# An antibody Fv against a Bacteroidota acyl carrier protein

The target is an acyl carrier protein from Bacteroidota: MKEELLYKIAEILEEDEITIEDELNGFDEWDSLTGLSIIALVDSEYNKTLSNEQIKQFVTVGDLVAFILE

The starting Fv, with its heavy (H:) and light (L:) chains each numbered sequentially: VH: EVQLVQSGAEVKKPGESLKISCKGSGYSLSVSTIGWVRQMPGEGLEWLGIIDFYDSDTKYSPSFQGQVTISVDKSINTAYLHWSSLKASDTAMYFCARVREINRRGRLIPISLDPWGQGTLVTVSS VL: EIQMTQSPSTLSASVGDRVTITCRASQSNELGLAWYQQKPGKAPKLLIYKATILHSGVPSRFSASGSGTEFTLTISGLQPDDFATYYCQQFESYPAAFGQGTKVEIK

A model of the two together, with the target as the first chain:
Amino acid sequence: MKEELLYKIAEILEEDEITIEDELNGFDEWDSLTGLSIIALVDSEYNKTLSNEQIKQFVTVGDLVAFILE
Amino acid sequence: EVQLVQSGAEVKKPGESLKISCKGSGYSLSVSTIGWVRQMPGEGLEWLGIIDFYDSDTKYSPSFQGQVTISVDKSINTAYLHWSSLKASDTAMYFCARVREINRRGRLIPISLDPWGQGTLVTVSS
Amino acid sequence: EIQMTQSPSTLSASVGDRVTITCRASQSNELGLAWYQQKPGKAPKLLIYKATILHSGVPSRFSASGSGTEFTLTISGLQPDDFATYYCQQFESYPAAFGQGTKVEIK
């Protein structure tokens, strides 16, 4: 669950390694396009709705993971 | 910024129970892993065990298996270390720390302890 | 279980000295070695993780090297704030063992 989700987030961010403590704004690939990819992931694989407004409120990878796995 | 705030110093007698706490501040621990470390007076650091807040999966150092219980209460962002019956040899400083983990190729690998709580001194004497 | 042996146990040095602390693992360790600084009555502070990476906010006079079974922490130009006890910790296998510590004292 947590491991698999982090792997998928890392793939979207084009990163080999991430931690839950990493700040999202610290990734070169963190932008509106990757945000849309996260929204699609959450809807299709976790059956949750994530808005653009919500995704902008997340600071860290951990914030995102906590929402998804809640 | 993330801080771990531990409960205050304790003075207890052998045979008494005790539960000490480690509360996250400025960060949700809901998907974090927390470790406990013991330091006996004048000695080095010893690993006690870890707990994953998300699923409560708990692993103990073999030396401490069955001697303490590690638990969490997600609703108040808090981890616990619990003795049902204290011994004089439990006298020590106890630290909690967040276990930093890196996801590499779908595996979580621990890489460091950061941040650390300020410590809880437990004194057990007759 | 992987055992970690630190040397020296105690080191006397003066401000401005270059000091080196060695940590040896009983088995190869690639990813999970960390170094900590601890002052009396305080919690440890992270200095180095993944064997060589300086933690944010740690002064550049601290550096670390090593791989496999032998690892070093170096302080170039020792400062008064650096007199403390230093620990290594491996994460290659559970339990994540600490070295026994190296106390750096004023000469």
């Amino acid at each position: 669950m947590k491991e698999e989700l982090l792997y998928k987030i890392a793939e979207i961010l084009e990163e080999d390694e991430i931690t839950i403590e990493d700040e999202l704004n610290g990734f070169d690939e963190w932008d509106s396009l990757t945000g849309l990819s996260i929204i699609a992931l959450v809807d299709s694989e976790y059956n949750k709705t994530l808005s653009n407004e919500q995704i902008k409120q997340f600071v860290t990878v951990g914030d995102l993971v906590a929402f998804i796995l809640e | 910024e993330v801080q771990l705030v531990q409960s205050g110093a304790e003075v207890k007698k052998p045979g008494e129970s005790l539960k000490i706490s480690c509360k996250g501040s400025g960060y949700s621990l809901s998907v974090s892993t927390i470790g406990w470390v013991r330091q006996m007076p004048g000695e080095g650091l010893e690993w006690l065990g870890i707990i994953d807040f998300y699923d409560s999966d708990t692993k103990y150092s073999p030396s401490f298996q069955g001697q303490v219980t590690i638990s969490v209460d997600k609703s108040i962002n808090t981890a616990y270390l619990h003795w049902s019956s204290l011994k004089a040899s439990d006298t020590a400083m106890y630290f909690c720390a967040r276990v930093r983990e890196i996801n590499r190729r779908g595996r979580l690998i621990p890489i460091s302890l950061d941040p650390w709580g300020q410590g809880t001194l437990v004194t057990v004497s007759s | 279980e992987i055992q970690m042996t630190q040397s020296p146990s105690t080191l006397s040095a003066s401000v401005g000295d270059r000091v080196t602390i060695t940590c040896r693992a009983s088995q190869s360790n690639e990813l999970g070695l960390a170094w900590y600084q601890q002052k009396p009555g305080k919690a440890p502070k992270l200095l180095i993780y993944k064997a060589t990476i300086l933690h944010s906010g740690v002064p550049s006079r601290f550096s670390a090297s090593g791989s496999g079974t032998e690892f070093t922490l170096t302080i170039s130009g020792l400062q008064p704030d650096d007199f403390a006890t230093y620990y290594c910790q491996q994460f290659e296998s559970y339990p994540a063992a600490f070295g026994q510590g190296t106390k750096v004292e004023i000469k």

Every structure and binding effect described here comes from computation, with nothing measured.

## The heavy-chain loops and the target's helices

The H:V31M/H:N103Y mutant should bind better than its parent, the starting design: agree or disagree? Disagree; the two are predicted to be about equal.

In CDR-H1, H:Met31 keeps valine's backbone hydrogen bond to the target's Lys2 and its contacts with Val65 and Ala66, and also reaches Ile20. In CDR-H3, H:Tyr103 lies along the target's Glu3, Leu6, Tyr7 and Ala10. It keeps the backbone pairing with Ile18 but loses asparagine's hydrogen bond to the Glu3 backbone. The broader contact brings no net gain, so the parent stays.

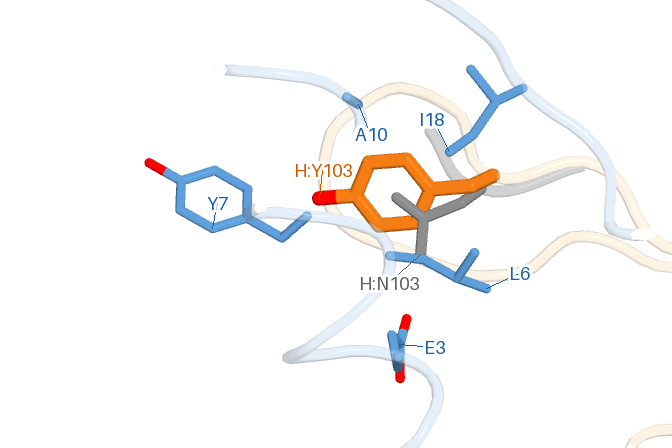
H:N103Y beside the target's Glu3, Leu6, Tyr7, Ala10 and Ile18, with the old side chain gray, the new one orange and target residues blue. These views use one predicted model apiece and draw its polar contacts as dashes; a bond that most other predictions lack is treated as absent in the text.

Would H:S30Y/H:Y54F be preferred over the parent? No, neither is predicted to bind better.

H:Ser30 only grazes the target's Ala66, whereas tyrosine rests against Ala66 and Glu70. In CDR-H2, H:Phe54 meets the target's Leu69 just as tyrosine does, suggesting that this contact needs no hydroxyl. Neither mutation is kept.

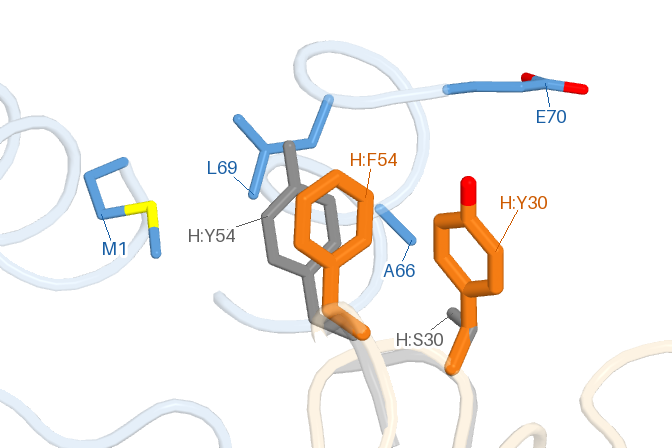
H:Y54F and H:S30Y with the target's Met1, Ala66, Leu69 and Glu70.

Is H:I102N/H:L108K harmful or helpful? Very harmful, according to the prediction.

In the parent's CDR-H3, H:Ile102 lies against the target's Glu17 and Thr19, while H:Leu108 leans on Glu3 and hydrogen-bonds to it through the backbone. The mutant cannot be placed reliably, so its contacts are unknown. Both mutations make a nonpolar side chain polar, which may spoil the fit even among acidic neighbors.

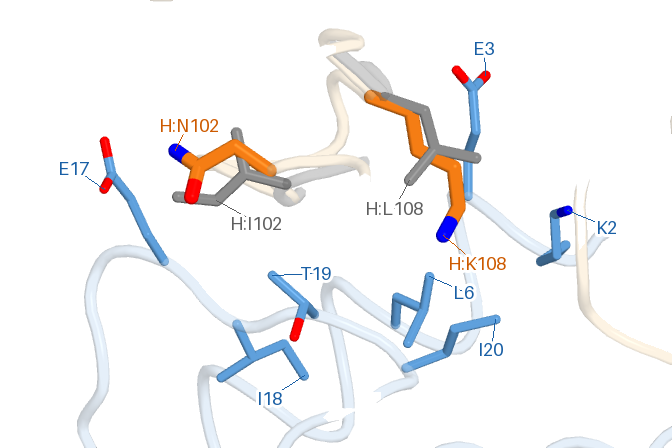
H:I102N/H:L108K laid onto the parent's pose, near the target's Lys2, Glu3, Leu6 and Glu17 through Ile20.

Suppose H:Y27D/H:S32K is offered as a better binder: should we agree? No, its predicted binding is far worse.

These CDR-H1 positions make only glancing contact in the parent: H:Tyr27 with the target's Ile20, Thr60, Gly62 and Asp63, and H:Ser32 with Ile20. No dependable pose emerges for the mutant. Aspartate might be repelled by Asp63, or lysine might sit poorly beside Ile20, but their effects cannot be separated.

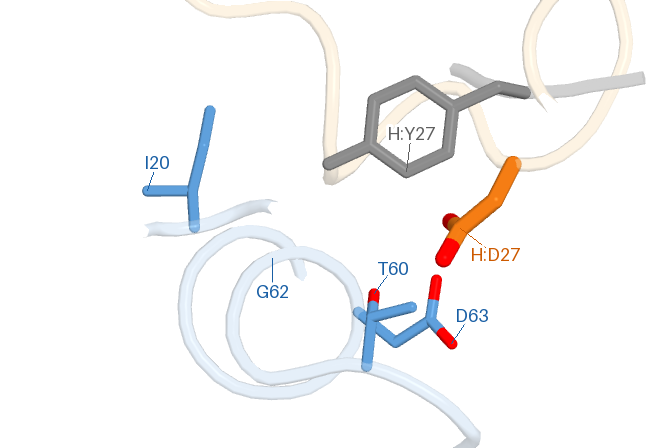
H:Y27D laid onto the parent's pose, beside the target's Ile20, Thr60, Gly62 and Asp63.

Would H:Y27I/H:T33F engage the target better? No, the parent is predicted to bind better.

H:Thr33 only brushes the target's Lys2, and the mutant's placement is again uncertain. Losing such light contacts hardly explains the result. Both mutants lacking H:Tyr27 fare badly, so its ring may help shape CDR-H1, though each carries another mutation.

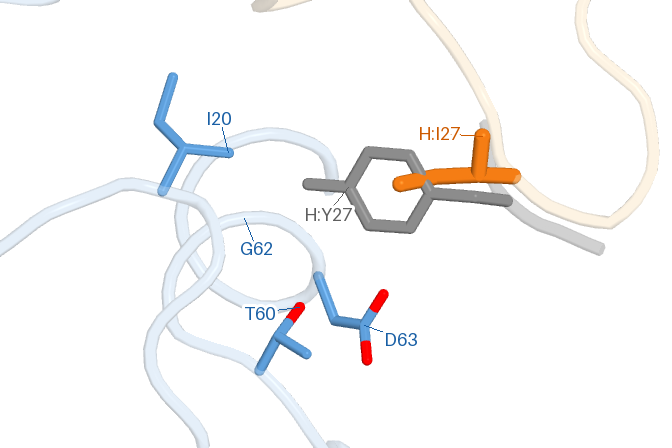
H:Y27I with the target's Ile20, Thr60, Gly62 and Asp63.

Does H:N103L hurt or help? It helps predicted binding, and this mutant becomes the parent.

Leucine gives up asparagine's hydrogen bond to the target's Glu3 backbone, keeps the backbone pairing with Ile18, and nestles against Leu6, Tyr7 and Ile18. Elsewhere, H:Val31 gains contact with the target's Ile20, H:Tyr54 with Met1, and H:Leu108 with Leu6. This nonpolar patch between helix and loop appears to suit a medium-sized aliphatic side chain. The bulkier tyrosine brought no gain, although it was tested only alongside H:V31M.

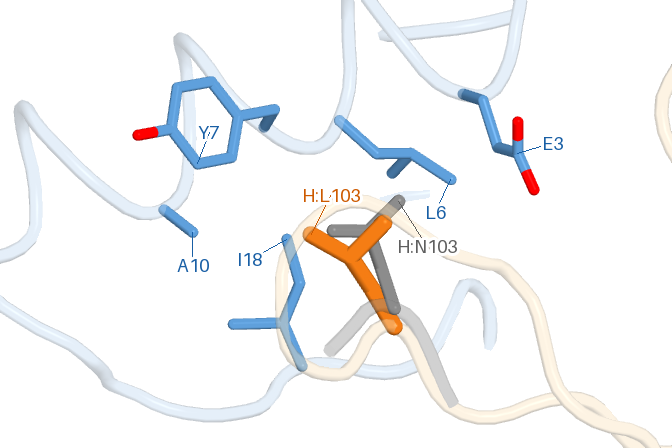
H:N103L among the target's Glu3, Leu6, Tyr7, Ala10 and Ile18.

## Around the target's Lys2 and Ile20

H:E101N/H:L108D improves on this parent: true or false? False; it is predicted to bind worse.

H:Glu101 forms a salt bridge with the target's Lys2, which neutral asparagine loses, merely skimming Ile18, Thr19 and Glu21. H:Asp108 retains the backbone hydrogen bond and contact with the target's Glu3, but lacks leucine's contacts with Lys2 and Leu6. It also puts a negative charge beside Glu3. Either mutation could account for the decline.

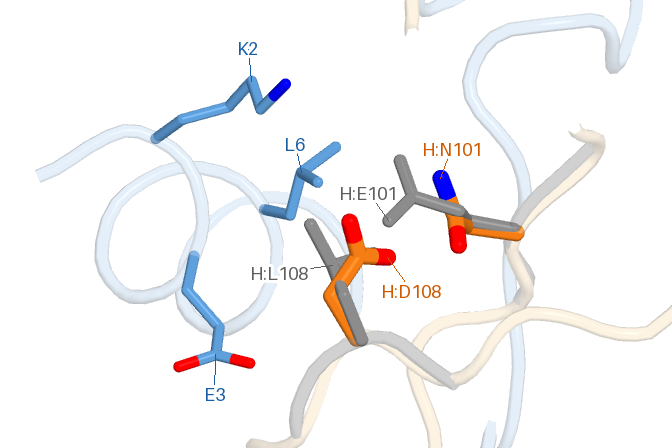
H:L108D and H:E101N with the target's Lys2, Glu3 and Leu6.

Would H:S28F be the better choice for engaging the target? No, it ties with the parent in predicted binding.

H:Ser28 has no consistent contact, while phenylalanine settles against the target's Ile20 and Gly62. However, H:Val31 loses its own contact with Ile20, so one interaction may simply replace another. The parent stays.

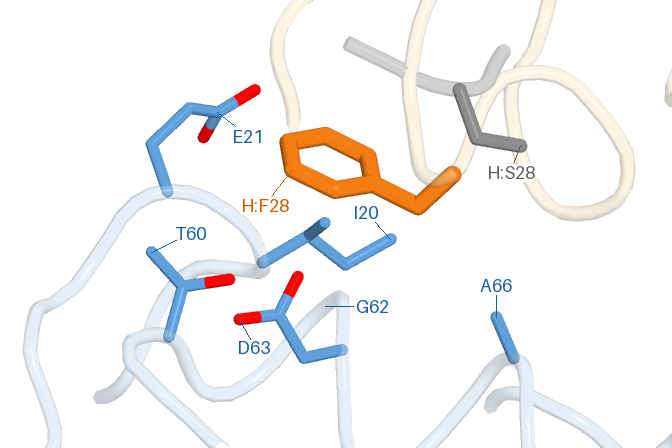
H:S28F near the target's Ile20, Glu21, Thr60, Gly62, Asp63 and Ala66.

Is H:E101D/H:R104I/H:L108F a burden or a benefit? A heavy burden on predicted binding.

H:Asp101 keeps the charge but loses the salt bridge to the target's Lys2, plausibly because it is shorter. H:Ile104 still touches the target's Glu17 but cannot form arginine's salt bridge. H:Phe108 meets Lys2, Glu3 and Leu6 as leucine does, without the backbone hydrogen bond to Glu3. A new backbone pairing between H:Arg105 and the target's Asp16 apparently cannot offset these losses.

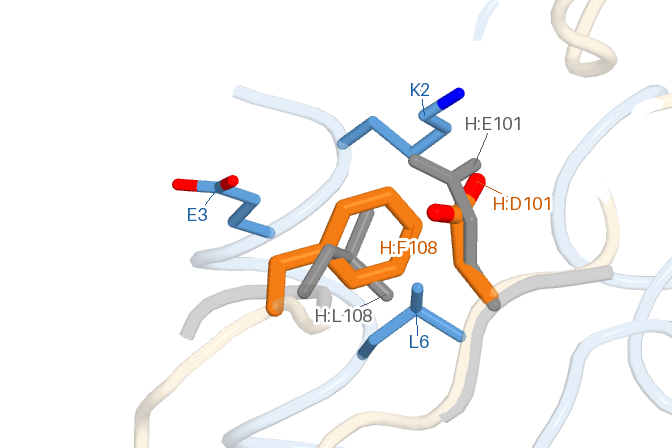
H:L108F and H:E101D beside the target's Lys2, Glu3 and Leu6.

H:V31K/H:D52N/H:R100N should outperform the parent: agree or disagree? Disagree; it is expected to bind far worse.

In the parent, H:Val31 sits against the target's nonpolar Ile20, Val65 and Ala66, H:Asp52 pairs with Lys2, and H:Arg100 pairs with Glu21. The mutant has no trustworthy pose. It removes the charges behind those salt bridges and brings a charge to a hydrophobic patch, any of which could contribute.

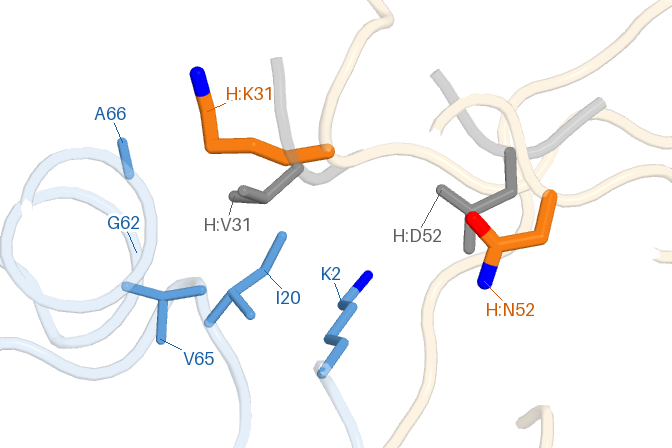
H:V31K and H:D52N with the target's Lys2, Ile20, Gly62, Val65 and Ala66.

## CDR-H1, CDR-H2 and the target's C-terminal helix

Would H:S28F/H:V31I/H:F53L be preferred over the parent? Yes, it is predicted to bind better, and all three mutations carry forward.

H:Phe28 again adds contact with the target's Ile20 and Gly62. H:Ile31 preserves valine's backbone hydrogen bond to Lys2 and its contacts with Ile20, Val65 and Ala66. Position 53 has no lasting target contact with either side chain. Since H:S28F alone was neutral, one possibility is that the larger isoleucine stays in reach of Ile20 beside the new ring, where valine did not.

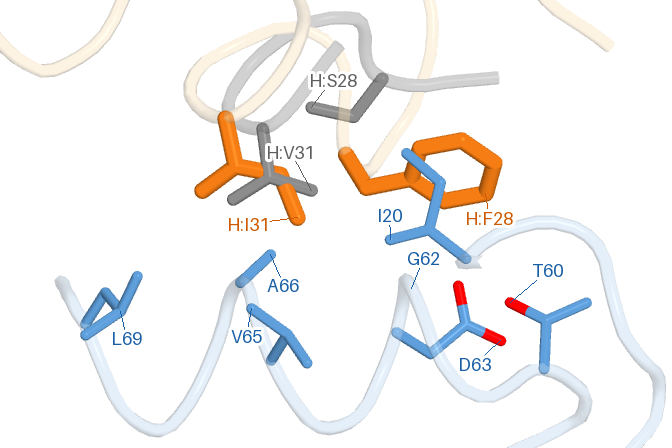
H:V31I and H:S28F against the target's Ile20, Thr60, Gly62, Asp63, Val65, Ala66 and Leu69.

Is H:Y54G harmful or helpful? Neither, going by predicted binding, and the parent stays.

Glycine removes the ring that rests on the target's Met1 and Leu69, and makes no steady contact of its own. Those contacts seem to contribute little overall, consistent with the earlier neutral mutant carrying phenylalanine here.

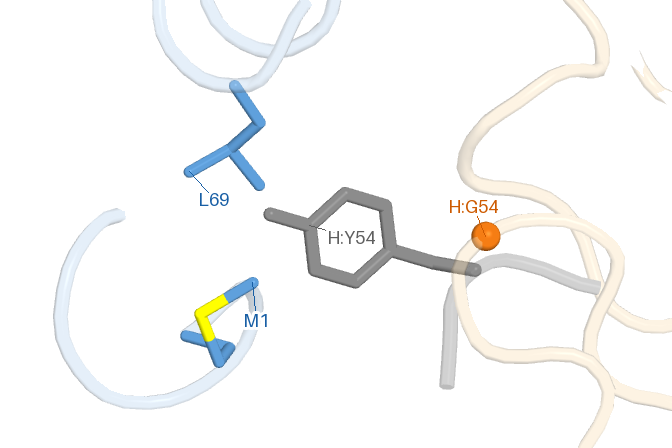
H:Y54G beside the target's Met1 and Leu69.

Reverting with H:F28S/H:I31V gives a better binder: true or false? False; predicted binding gets worse.

H:Ser28 touches the target's Gly62 and H:Val31 keeps Lys2, Val65 and Ala66, but both lose Ile20. H:Tyr27 gains contact with Ala66, while H:Tyr54 loses Met1. Because H:Leu53 remains, it cannot explain the earlier gain by itself. Positions 28 and 31 together appear to matter, probably by covering Ile20.

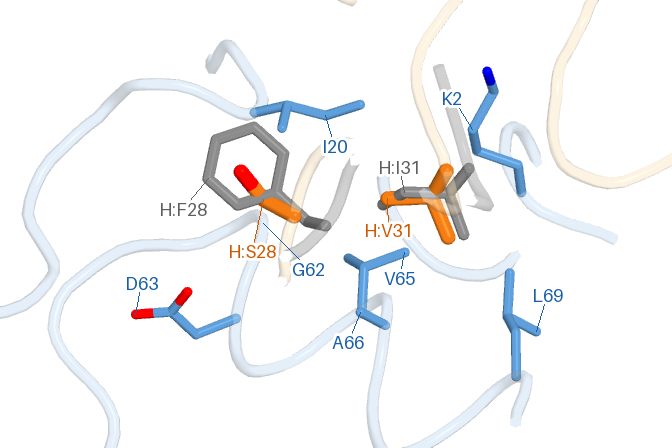
H:I31V and H:F28S with the target's Lys2, Ile20, Gly62, Asp63, Val65, Ala66 and Leu69.

## CDR-H3 and the light chain

Would H:I102V/L:P95L be favored over the parent? Yes, it binds better in the prediction and becomes the new parent.

H:Val102 touches the target's Glu17 and Thr19, as isoleucine does. Position 95 in CDR-L3 has no regular target contact before or after. H:Leu103 gains contact with the target's Glu3, while H:Asp52 loses its salt bridge to Lys2. These shifts do not clearly explain the gain, and neither mutation is tested alone.

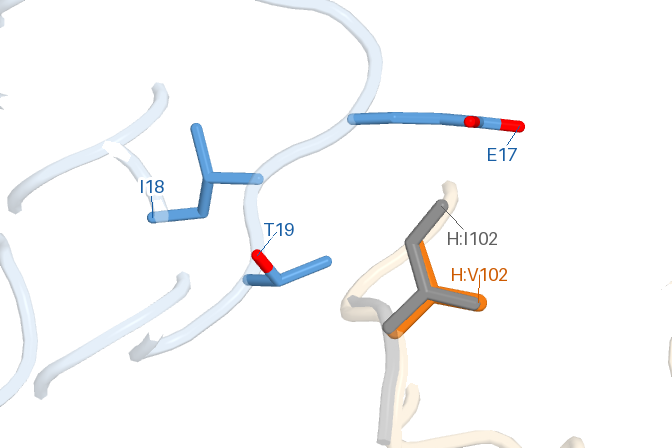
H:I102V against the target's Glu17, Ile18 and Thr19.

Does H:E101T/H:G106N/H:R107G hurt or help? It hurts predicted binding badly, so the parent stays.

H:Thr101 loses the salt bridge to the target's Lys2. H:Gly106 and H:Arg107 make only faint contact in the parent, and H:Asn106 just brushes the target's Tyr7. The backbones of H:Gly107, H:Arg104 and H:Arg105 now hydrogen-bond to Tyr7, and H:Asp52 regains Lys2, but H:Leu103 loses Glu3. Moving the glycine may reshape the loop. Every mutant replacing H:Glu101 loses its salt bridge and fares worse, though none isolates that change.

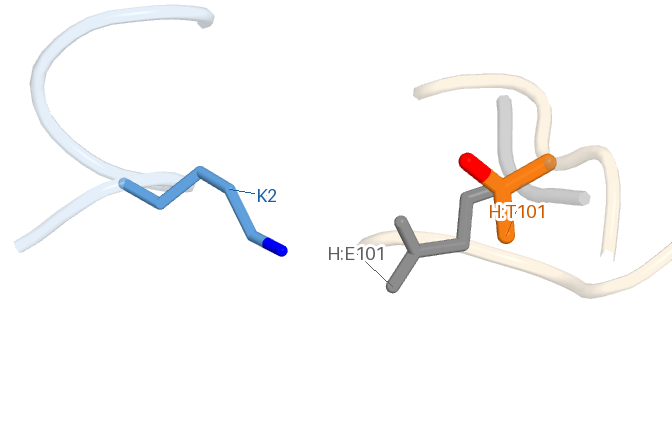
H:E101T beside the target's Lys2.

## The interface as a whole

The best design carries H:S28F/H:V31I/H:F53L/H:I102V/H:N103L/L:P95L. It is predicted to bind far better than the starting Fv, with a confidently modelled interface.

Its sequence is: VH: EVQLVQSGAEVKKPGESLKISCKGSGYFLSISTIGWVRQMPGEGLEWLGIIDLYDSDTKYSPSFQGQVTISVDKSINTAYLHWSSLKASDTAMYFCARVREVLRRGRLIPISLDPWGQGTLVTVSS VL: EIQMTQSPSTLSASVGDRVTITCRASQSNELGLAWYQQKPGKAPKLLIYKATILHSGVPSRFSASGSGTEFTLTISGLQPDDFATYYCQQFESYLAAFGQGTKVEIK

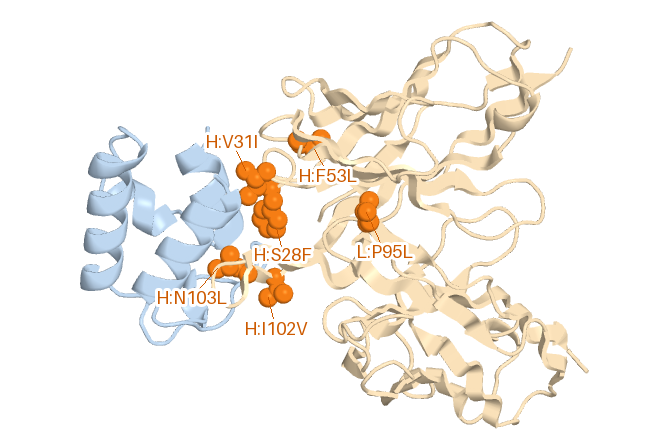
The final complex, with the target pale blue, the binder pale orange and side chains that differ from the start as orange spheres.

The predictions favor nonpolar side chains on two patches of this target. Leucine at H:103, the only mutation shown to help alone, meets the target's Leu6, Tyr7 and Ile18. Phenylalanine at H:28 and isoleucine at H:31 together cover its Ile20, Gly62, Val65 and Ala66. A compact aliphatic residue at H:102 and leucine at H:108 complete the fit, while the ring at H:54 appears dispensable.

Around these patches, the favored design matches charges: H:Glu101 with the target's Lys2, H:Arg98 and H:Arg100 with Glu21, and H:Arg104 and L:Lys50 with Glu17. The predictions argue against shortening or neutralizing H:Glu101, removing the positive charge at H:100 or H:104, putting charged or polar residues at H:31, H:102 or H:108, and replacing H:Tyr27. These warnings all come from combined mutations, so the role of each position remains an inference.